Engineer: The target is caspase-1 from Nototheniidae, possibly just one domain of it: MGNVPENVPAEDEIPAEDRVPAEDRVPGGDRMPADQRLSGSVRTQFIDRVSQAVLDQLLDKLLEREAITYSEMTSARVKPQFEKAREVVDTVQRKGAAACRVLIDALREIDPYLYRELDLS

The starting binder is this nanobody: DVQLVESGGGLVQPGGSLRLSCAASESTISSYMMAWYRQGPGEQRELVAVISTGGKTFYADSVKGRFTISRDNAKNMVYLLMSNLRPEDTAVYYCNRLSGGPWGQGTQVTVSS

Structure prediction before any mutation:
Amino acid sequence: MGNVPENVPAEDEIPAEDRVPAEDRVPGGDRMPADQRLSGSVRTQFIDRVSQAVLDQLLDKLLEREAITYSEMTSARVKPQFEKAREVVDTVQRKGAAACRVLIDALREIDPYLYRELDLS
Amino acid sequence: DVQLVESGGGLVQPGGSLRLSCAASESTISSYMMAWYRQGPGEQRELVAVISTGGKTFYADSVKGRFTISRDNAKNMVYLLMSNLRPEDTAVYYCNRLSGGPWGQGTQVTVSS
Repeated sequence: MGNVPENVPAEDEIPAEDRVPAEDRVPGGDRMPADQRLSGSVRTQFIDRVSQAVLDQLLDKLLEREAITYSEMTSARVKPQFEKAREVVDTVQRKGAAACRVLIDALREIDPYLYRELDLS
Repeated sequence: DVQLVESGGGLVQPGGSLRLSCAASESTISSYMMAWYRQGPGEQRELVAVISTGGKTFYADSVKGRFTISRDNAKNMVYLLMSNLRPEDTAVYYCNRLSGGPWGQGTQVTVSS
């Protein structure tokens, strides 16, 4: 008989200091998961609007917080702006909600204007 | 602006070791991720090693296990310890913030073949 875990550990529990900031909350009090916040039209607008300089700073933060690997960071950094943006958002989406939260938090710090405008969707 | 001065390069035989230093002169580097790059003859500058503000390290595959990046924030210094050097490591080595900035003159490392 193989080893079959009864309770698959989930990364859906977030420590208080890592919780979604208040200004990112959906009206009505519920918190939106970070991977959901980066999907759909938000993803499209991020790719269309984020600058090259902001993307490089986002990659630095993602690496520092270990949301992406060194190999992922260097691969994305060499790409032209729109391919780079697509790779950044899609990589954190594949890695899950915690990685997406690092990207959203980093965007708030680095480009607060774009951060606020993406909340429109 | 941060001015960065690289030193510690030289001529070394294959298998040898060198320790490079990077001194920041005008502002603290403690709030920046710092990196070493290298540029061989006729080549583009390539990223070799990264150290975060908290001291986490990351390496290119070609140097992993042979190079060690470190920092001393109190002295405003970044270091690169290079071990088991190969002719392919011959390059001018530069430090910079990972986010970019003005480049220094670099320090030449030559591994004689």

How does it sit on the target?

Analyst: It has no reliable placement. All structures and outcomes here come from computed predictions, with no affinity measured. Residues are numbered sequentially along each chain, not by an antibody scheme. Each step edits the best design so far, called the reference, and is compared with it.

Engineer: What does Y59R in the binder's CDR2 do?

Analyst: It is predicted to be harmless, but brings no gain, so the reference stays. The new arginine only grazes target Y70.

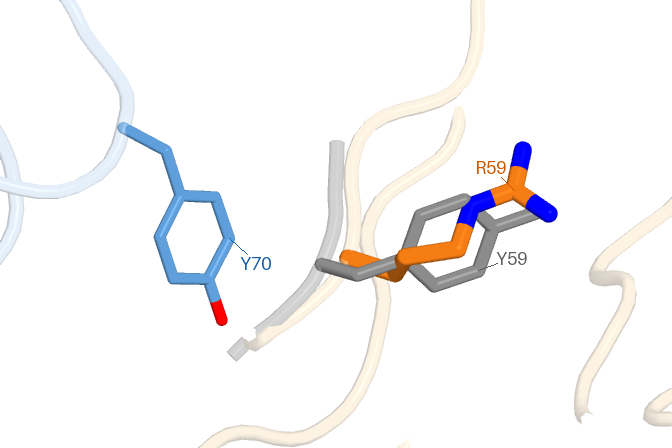
Y59R near target Y70, with the old side chain gray, the new one orange and target residues blue. Only one of the repeated predictions is pictured each time, with dashes for its possible hydrogen bonds; the description keeps to bonds found in a majority of the models.

Engineer: What about T53K+G54R, also in CDR2?

Analyst: The modelled interaction gets stronger, and this becomes the reference. The binder now has a defined pose, though the edited residues' contacts don't explain why: K53 lies near the like charge of target K61, and R54 has no consistent partner. Added positive charge may suit the target's acidic D60, E64 and E66.

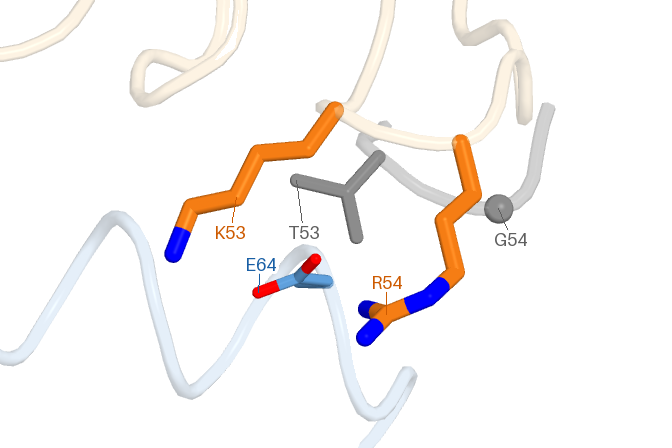
T53K+G54R, shown with target E64.

Engineer: And M33I in CDR1?

Analyst: Predicted affinity is much lower. M33 rests against D60 and E64 on a target helix, and with isoleucine the pose becomes uncertain. The shorter, branched side chain may fill that space poorly in this reference.

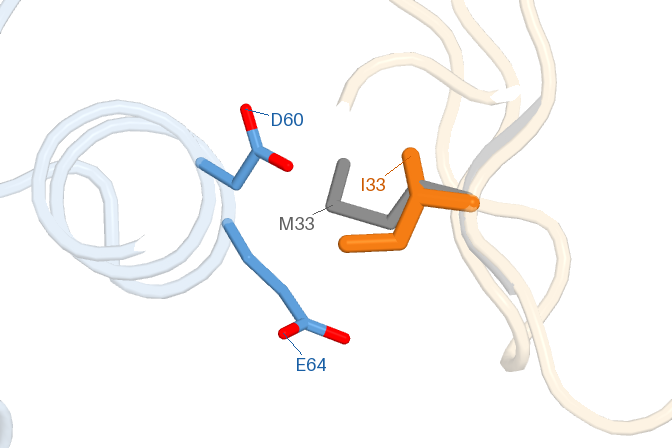
M33I laid onto the earlier pose, beside target D60 and E64.

Engineer: How does R54E+F58W in CDR2 fare?

Analyst: It is predicted to be harmful. F58 lies against target L63, E66 and Y70, whereas the variant has no dependable placement. Glutamate could be repelled by the acidic surface, or tryptophan could be too bulky, but this step can't separate them.

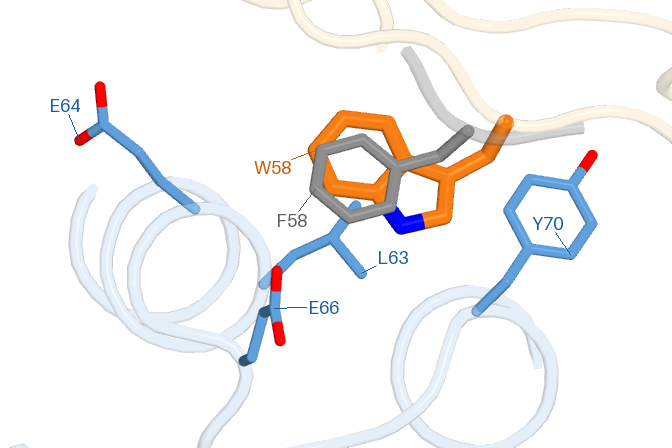
F58W among target L63, E64, E66 and Y70.

Engineer: What happens with M33I+K53T?

Analyst: The design is predicted to bind far more weakly. Threonine removes the like charge near target K61, yet the binder fails to settle, just as when M33 alone is replaced.

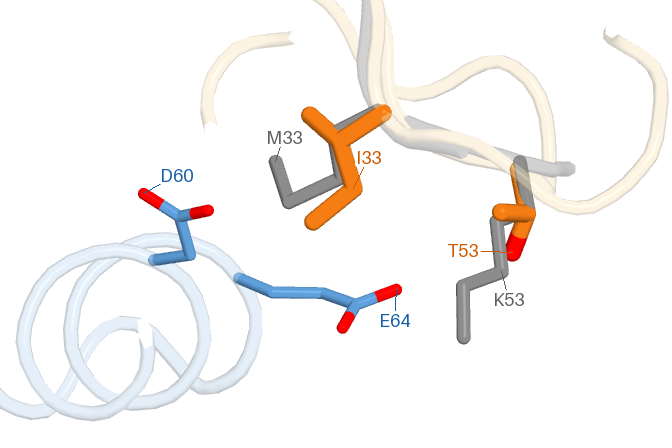
M33I+K53T overlaid on the earlier pose, with target D60 and E64.

Engineer: What about S52L in CDR2?

Analyst: The modelled interaction gets weaker. The small serine fits against target E64, and with leucine no clear pose emerges. The added bulk may be hard to accommodate among its present neighbors.

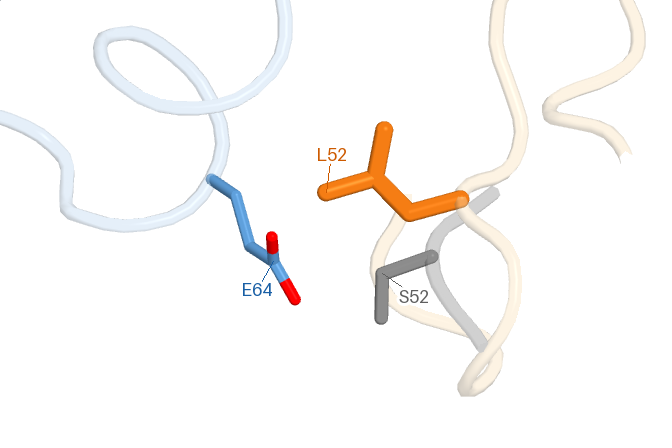
S52L beside target E64.

Engineer: And K53T+K56R in the same loop?

Analyst: That pair is predicted to be very harmful. Binder K56 forms a salt bridge with E66 in a target loop. Arginine preserves that positive charge, but the placement becomes unreliable. Its different shape or the charge lost at position 53 could be responsible in this reference.

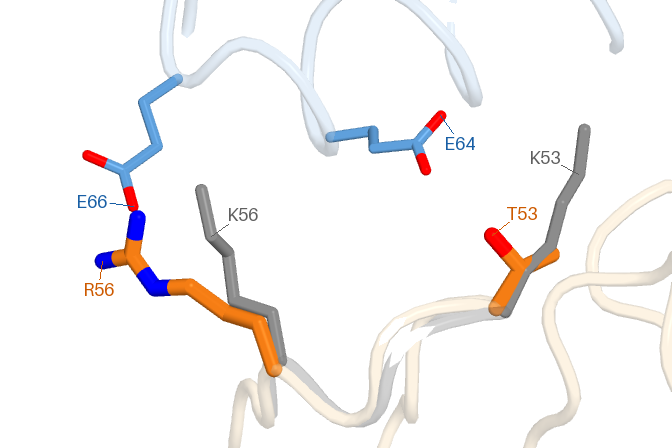
K53T+K56R laid onto the earlier pose, with target E64 and E66.

Engineer: What does S99Q do in CDR3?

Analyst: Predicted affinity drops sharply. S99 makes a backbone hydrogen bond with target D60, and the glutamine variant has no settled pose. A backbone bond needn't depend on the side chain, so the contacts leave this unexplained.

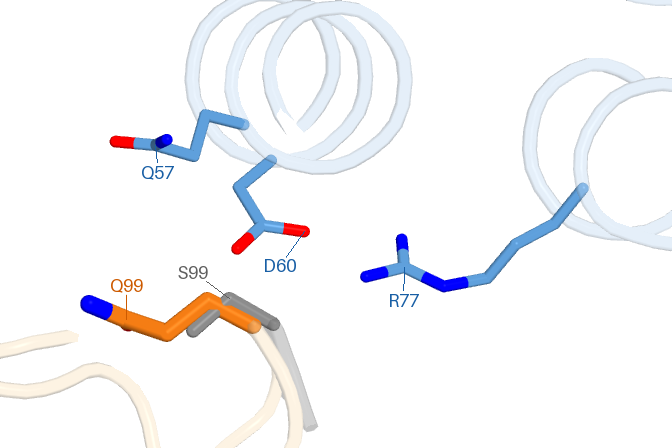
S99Q overlaid on the earlier pose, near target Q57, D60 and R77.

Engineer: How about M33I+S52L?

Analyst: It is predicted to bind far more tightly and becomes the reference. I33 keeps methionine's contact with target D60 but gives up E64, while L52 retains E64 and reaches the hydrophobic L63. Binder K53 now presses against E64 and gains a backbone hydrogen bond to it. The binder's L47 loses a backbone hydrogen bond to target Y70, and its A60 loses contact with that residue.

Each edit alone is predicted to be harmful, so the benefit belongs to the pair. Plausibly, shortening residue 33 makes room for leucine, which fills the space left near E64.

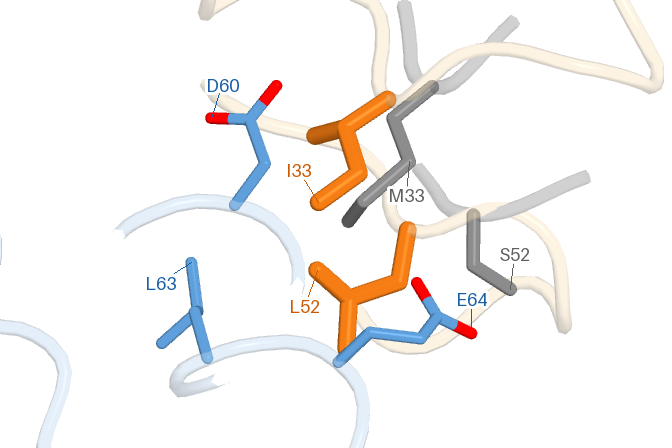
M33I+S52L with target D60, L63 and E64.

Engineer: What does S99R do from there?

Analyst: The modelled interaction gets much weaker. S99 touches target D56 and hydrogen-bonds to D60 through both backbone and side chain. Arginine leaves the pose undefined, which suggests that it fits too poorly to profit from any attraction to those acids.

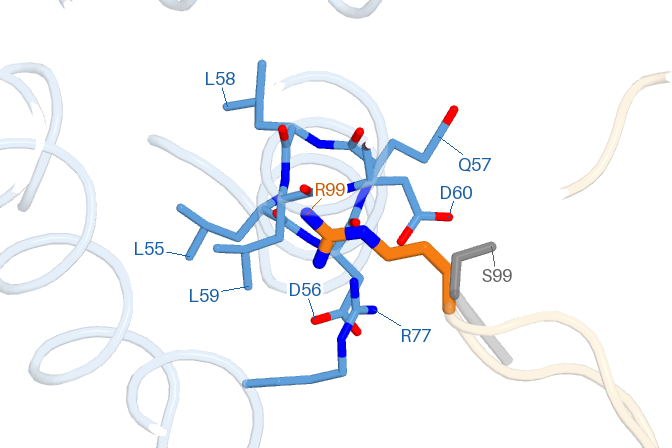
S99R laid onto the earlier pose, with target L55 through D60 and R77.

Engineer: And V50K+S99R?

Analyst: Predicted affinity is again far lower. V50 in CDR2 sits against target Y70, and the variant can't be placed reliably. Lysine may suit that spot poorly, but S99R alone already causes a large predicted loss.

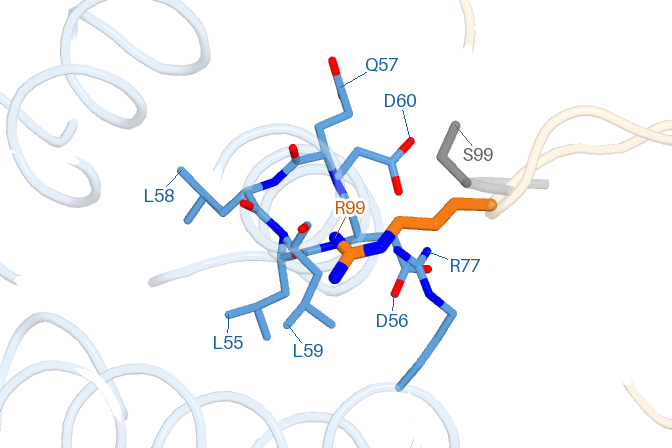
S99R from this pair, overlaid on the earlier pose near target D56, Q57, D60 and R77.

Engineer: What about K56N+Y59L?

Analyst: It is predicted to be strongly harmful. The salt bridge from K56 to target E66 becomes a hydrogen bond, while L59, like the tyrosine, only brushes target Y70. The lost charge pairing is a plausible cause, though it isn't isolated.

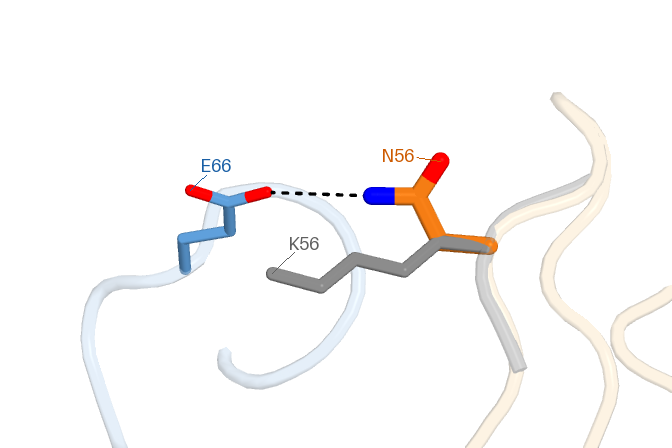
K56N beside target E66.

Engineer: What comes of I33A+S99Q?

Analyst: The modelled interaction gets far weaker. Both residues touch target D60 in the reference, and the variant has no clear pose. Alanine may leave a gap where isoleucine sits, but the glutamine could also contribute.

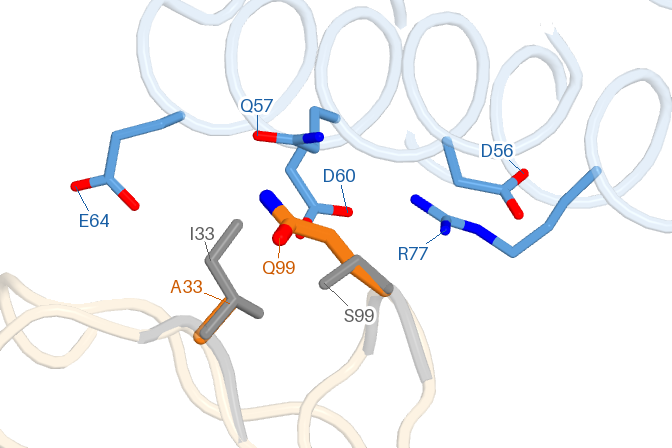
I33A+S99Q laid onto the earlier pose, with target D56, Q57, D60, E64 and R77.

Engineer: How does Y59G+L98H fare?

Analyst: It is predicted to bind much more weakly. In CDR3, H98 keeps leucine's contacts with target D60, M73 and R77 and adds a hydrogen bond to D60. However, the pose shifts and binder S99 loses a hydrogen bond to D60. Position 59 still just skims target Y70. Histidine may fit less well against the nonpolar M73, or glycine may loosen CDR2.

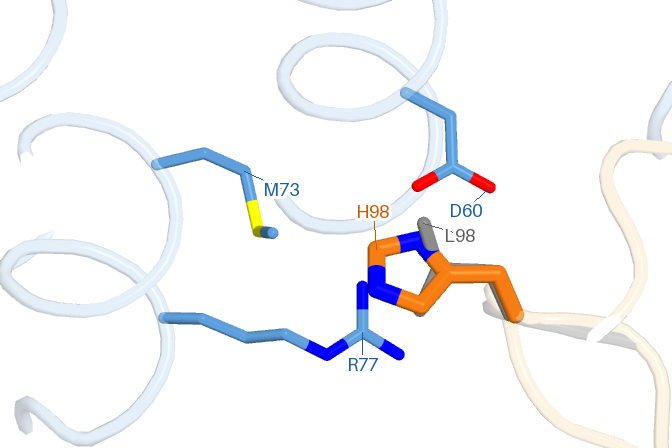
L98H with target D60, M73 and R77, the old binder laid onto the new pose.

Engineer: What happens with K53T+F58Y?

Analyst: This pair is predicted to be helpful and becomes the reference. T53 keeps lysine's contacts with target E64, adds a hydrogen bond to it, and removes the like charge near target K61. Binder R54 gains a backbone hydrogen bond to E64. Y58 lies against target L63 and Y70 as phenylalanine does, while binder L47 loses touch with Y70.

The extra bonds to E64 may explain the gain, but neither edit is isolated. K53T also appears in two pairs predicted to be harmful, so its surroundings may matter.

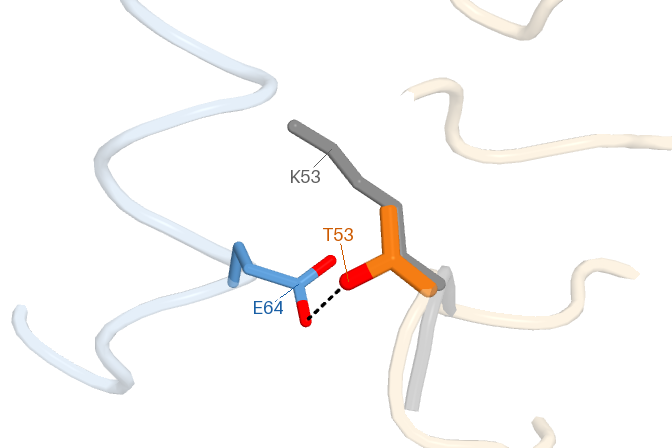
K53T beside target E64.

Engineer: And S99Q on this reference?

Analyst: Predicted affinity is higher, and the edit is carried forward. Like serine, Q99 touches target D56 and Q57 and makes the backbone hydrogen bond to D60, but it lacks serine's side-chain bond. Those contacts don't account for the gain. The same edit is predicted to be very harmful on an earlier reference, so perhaps the intervening CDR1 and CDR2 edits seat the binder in a way that accommodates glutamine.

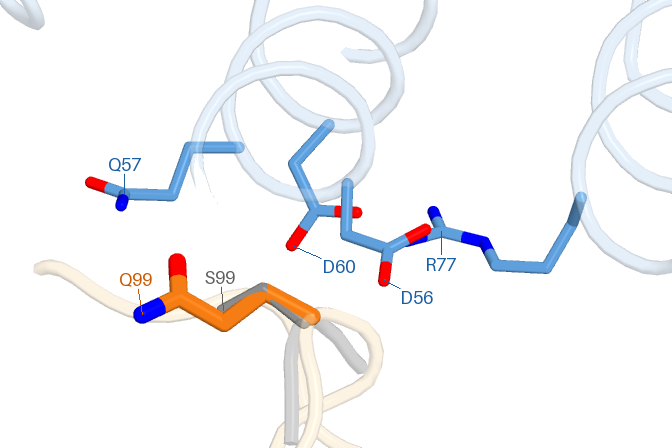
S99Q with target D56, Q57, D60 and R77.

Engineer: What does R54K do?

Analyst: It is predicted to be harmless, and the reference stays. By now R54 forms salt bridges with target E64 and E66 and rests against E66. Lysine keeps only the backbone hydrogen bond to E64, and the pose shifts. A positive charge near these acids may matter more than the particular bridges.

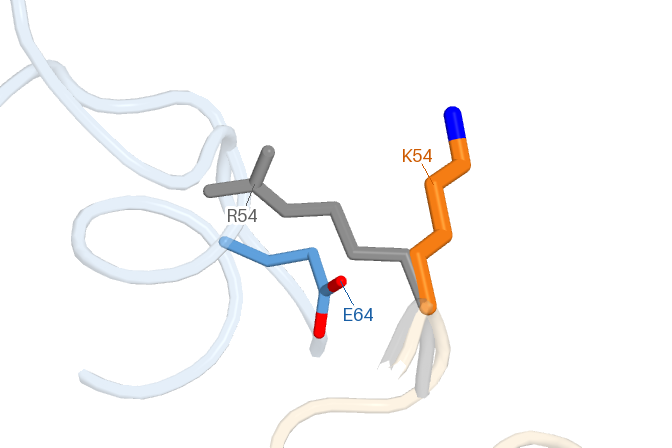
R54K near target E64, the old binder laid onto the new pose.

Engineer: And R54V?

Analyst: That is predicted to bind far more weakly. Valine hardly reaches target E64, losing both the salt bridges and the backbone hydrogen bond, and binder Q99 loses contact with target D56. Together with the lysine result, this suggests that position 54 needs a long, positive side chain.

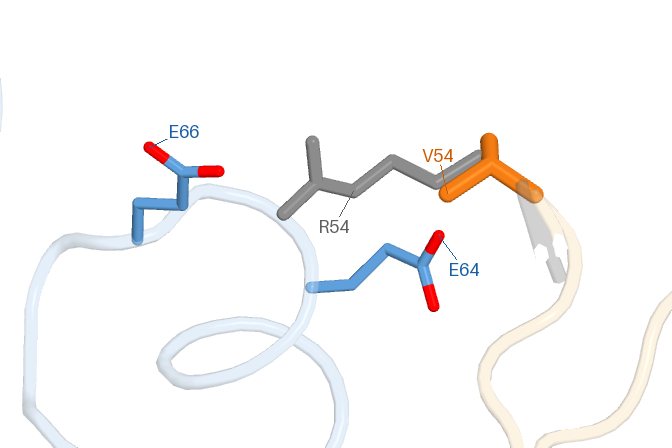
R54V with target E64 and E66.

Engineer: What about I33L+R54P?

Analyst: It is predicted to be very harmful, and the binder has no reliable placement. Proline removes the charge facing target E64 and E66, and its backbone can't donate a hydrogen bond. Leucine may also sit differently against target D60, so the loss can't be assigned to either edit.

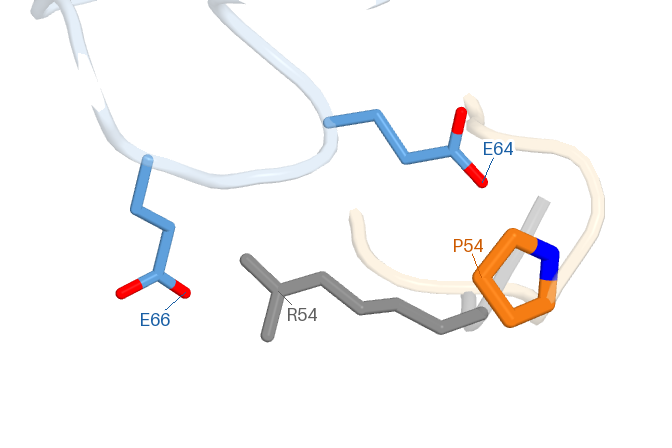
R54P with target E64 and E66.

Engineer: Which design is best overall?

Analyst: The one carrying M33I+S52L+G54R+F58Y+S99Q, with position 53 back at its original threonine. It is predicted to bind far more tightly than the start, and its interface is modelled with confidence.

Its sequence is: DVQLVESGGGLVQPGGSLRLSCAASESTISSYIMAWYRQGPGEQRELVAVILTRGKTYYADSVKGRFTISRDNAKNMVYLLMSNLRPEDTAVYYCNRLQGGPWGQGTQVTVSS

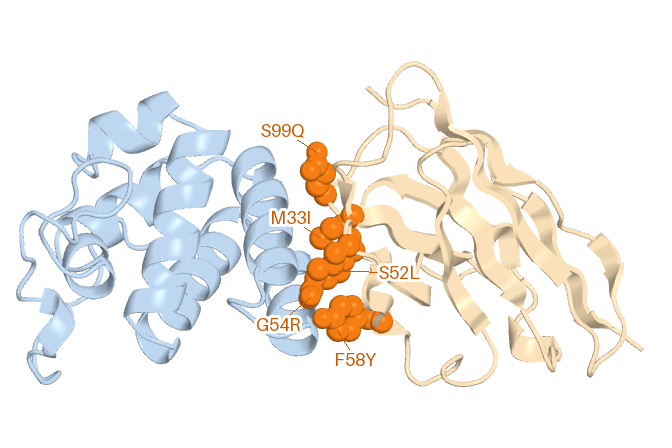
The final complex, with the target pale blue, the binder pale orange and side chains that differ from the start as orange spheres.

Engineer: So what does this target want from a binder?

Analyst: The predictions favor a CDR2 that serves both a hydrophobic patch and the acids beside it. Nonpolar V50 and L52 and aromatic Y58 cover target L63 and Y70. T53 hydrogen-bonds to target E64, and arginine or lysine at 54 supplies positive charge near E64 and E66. In CDR1, I33 rests on target D60 and is favored together with L52. In CDR3, nonpolar L98 lies against target D60, M73 and R77, while a neutral polar residue at 99 meets D56, Q57 and D60, with glutamine preferred only in the later setting.

The predictions disfavor valine at 54, arginine at 99, and either M33I or S52L without the other. With less certainty, since these edits come in pairs, they also argue against glutamate or proline at 54, alanine at 33, tryptophan at 58, histidine at 98 and replacing K56. An edit predicted to be harmful on one reference can be helpful once other parts of the interface change.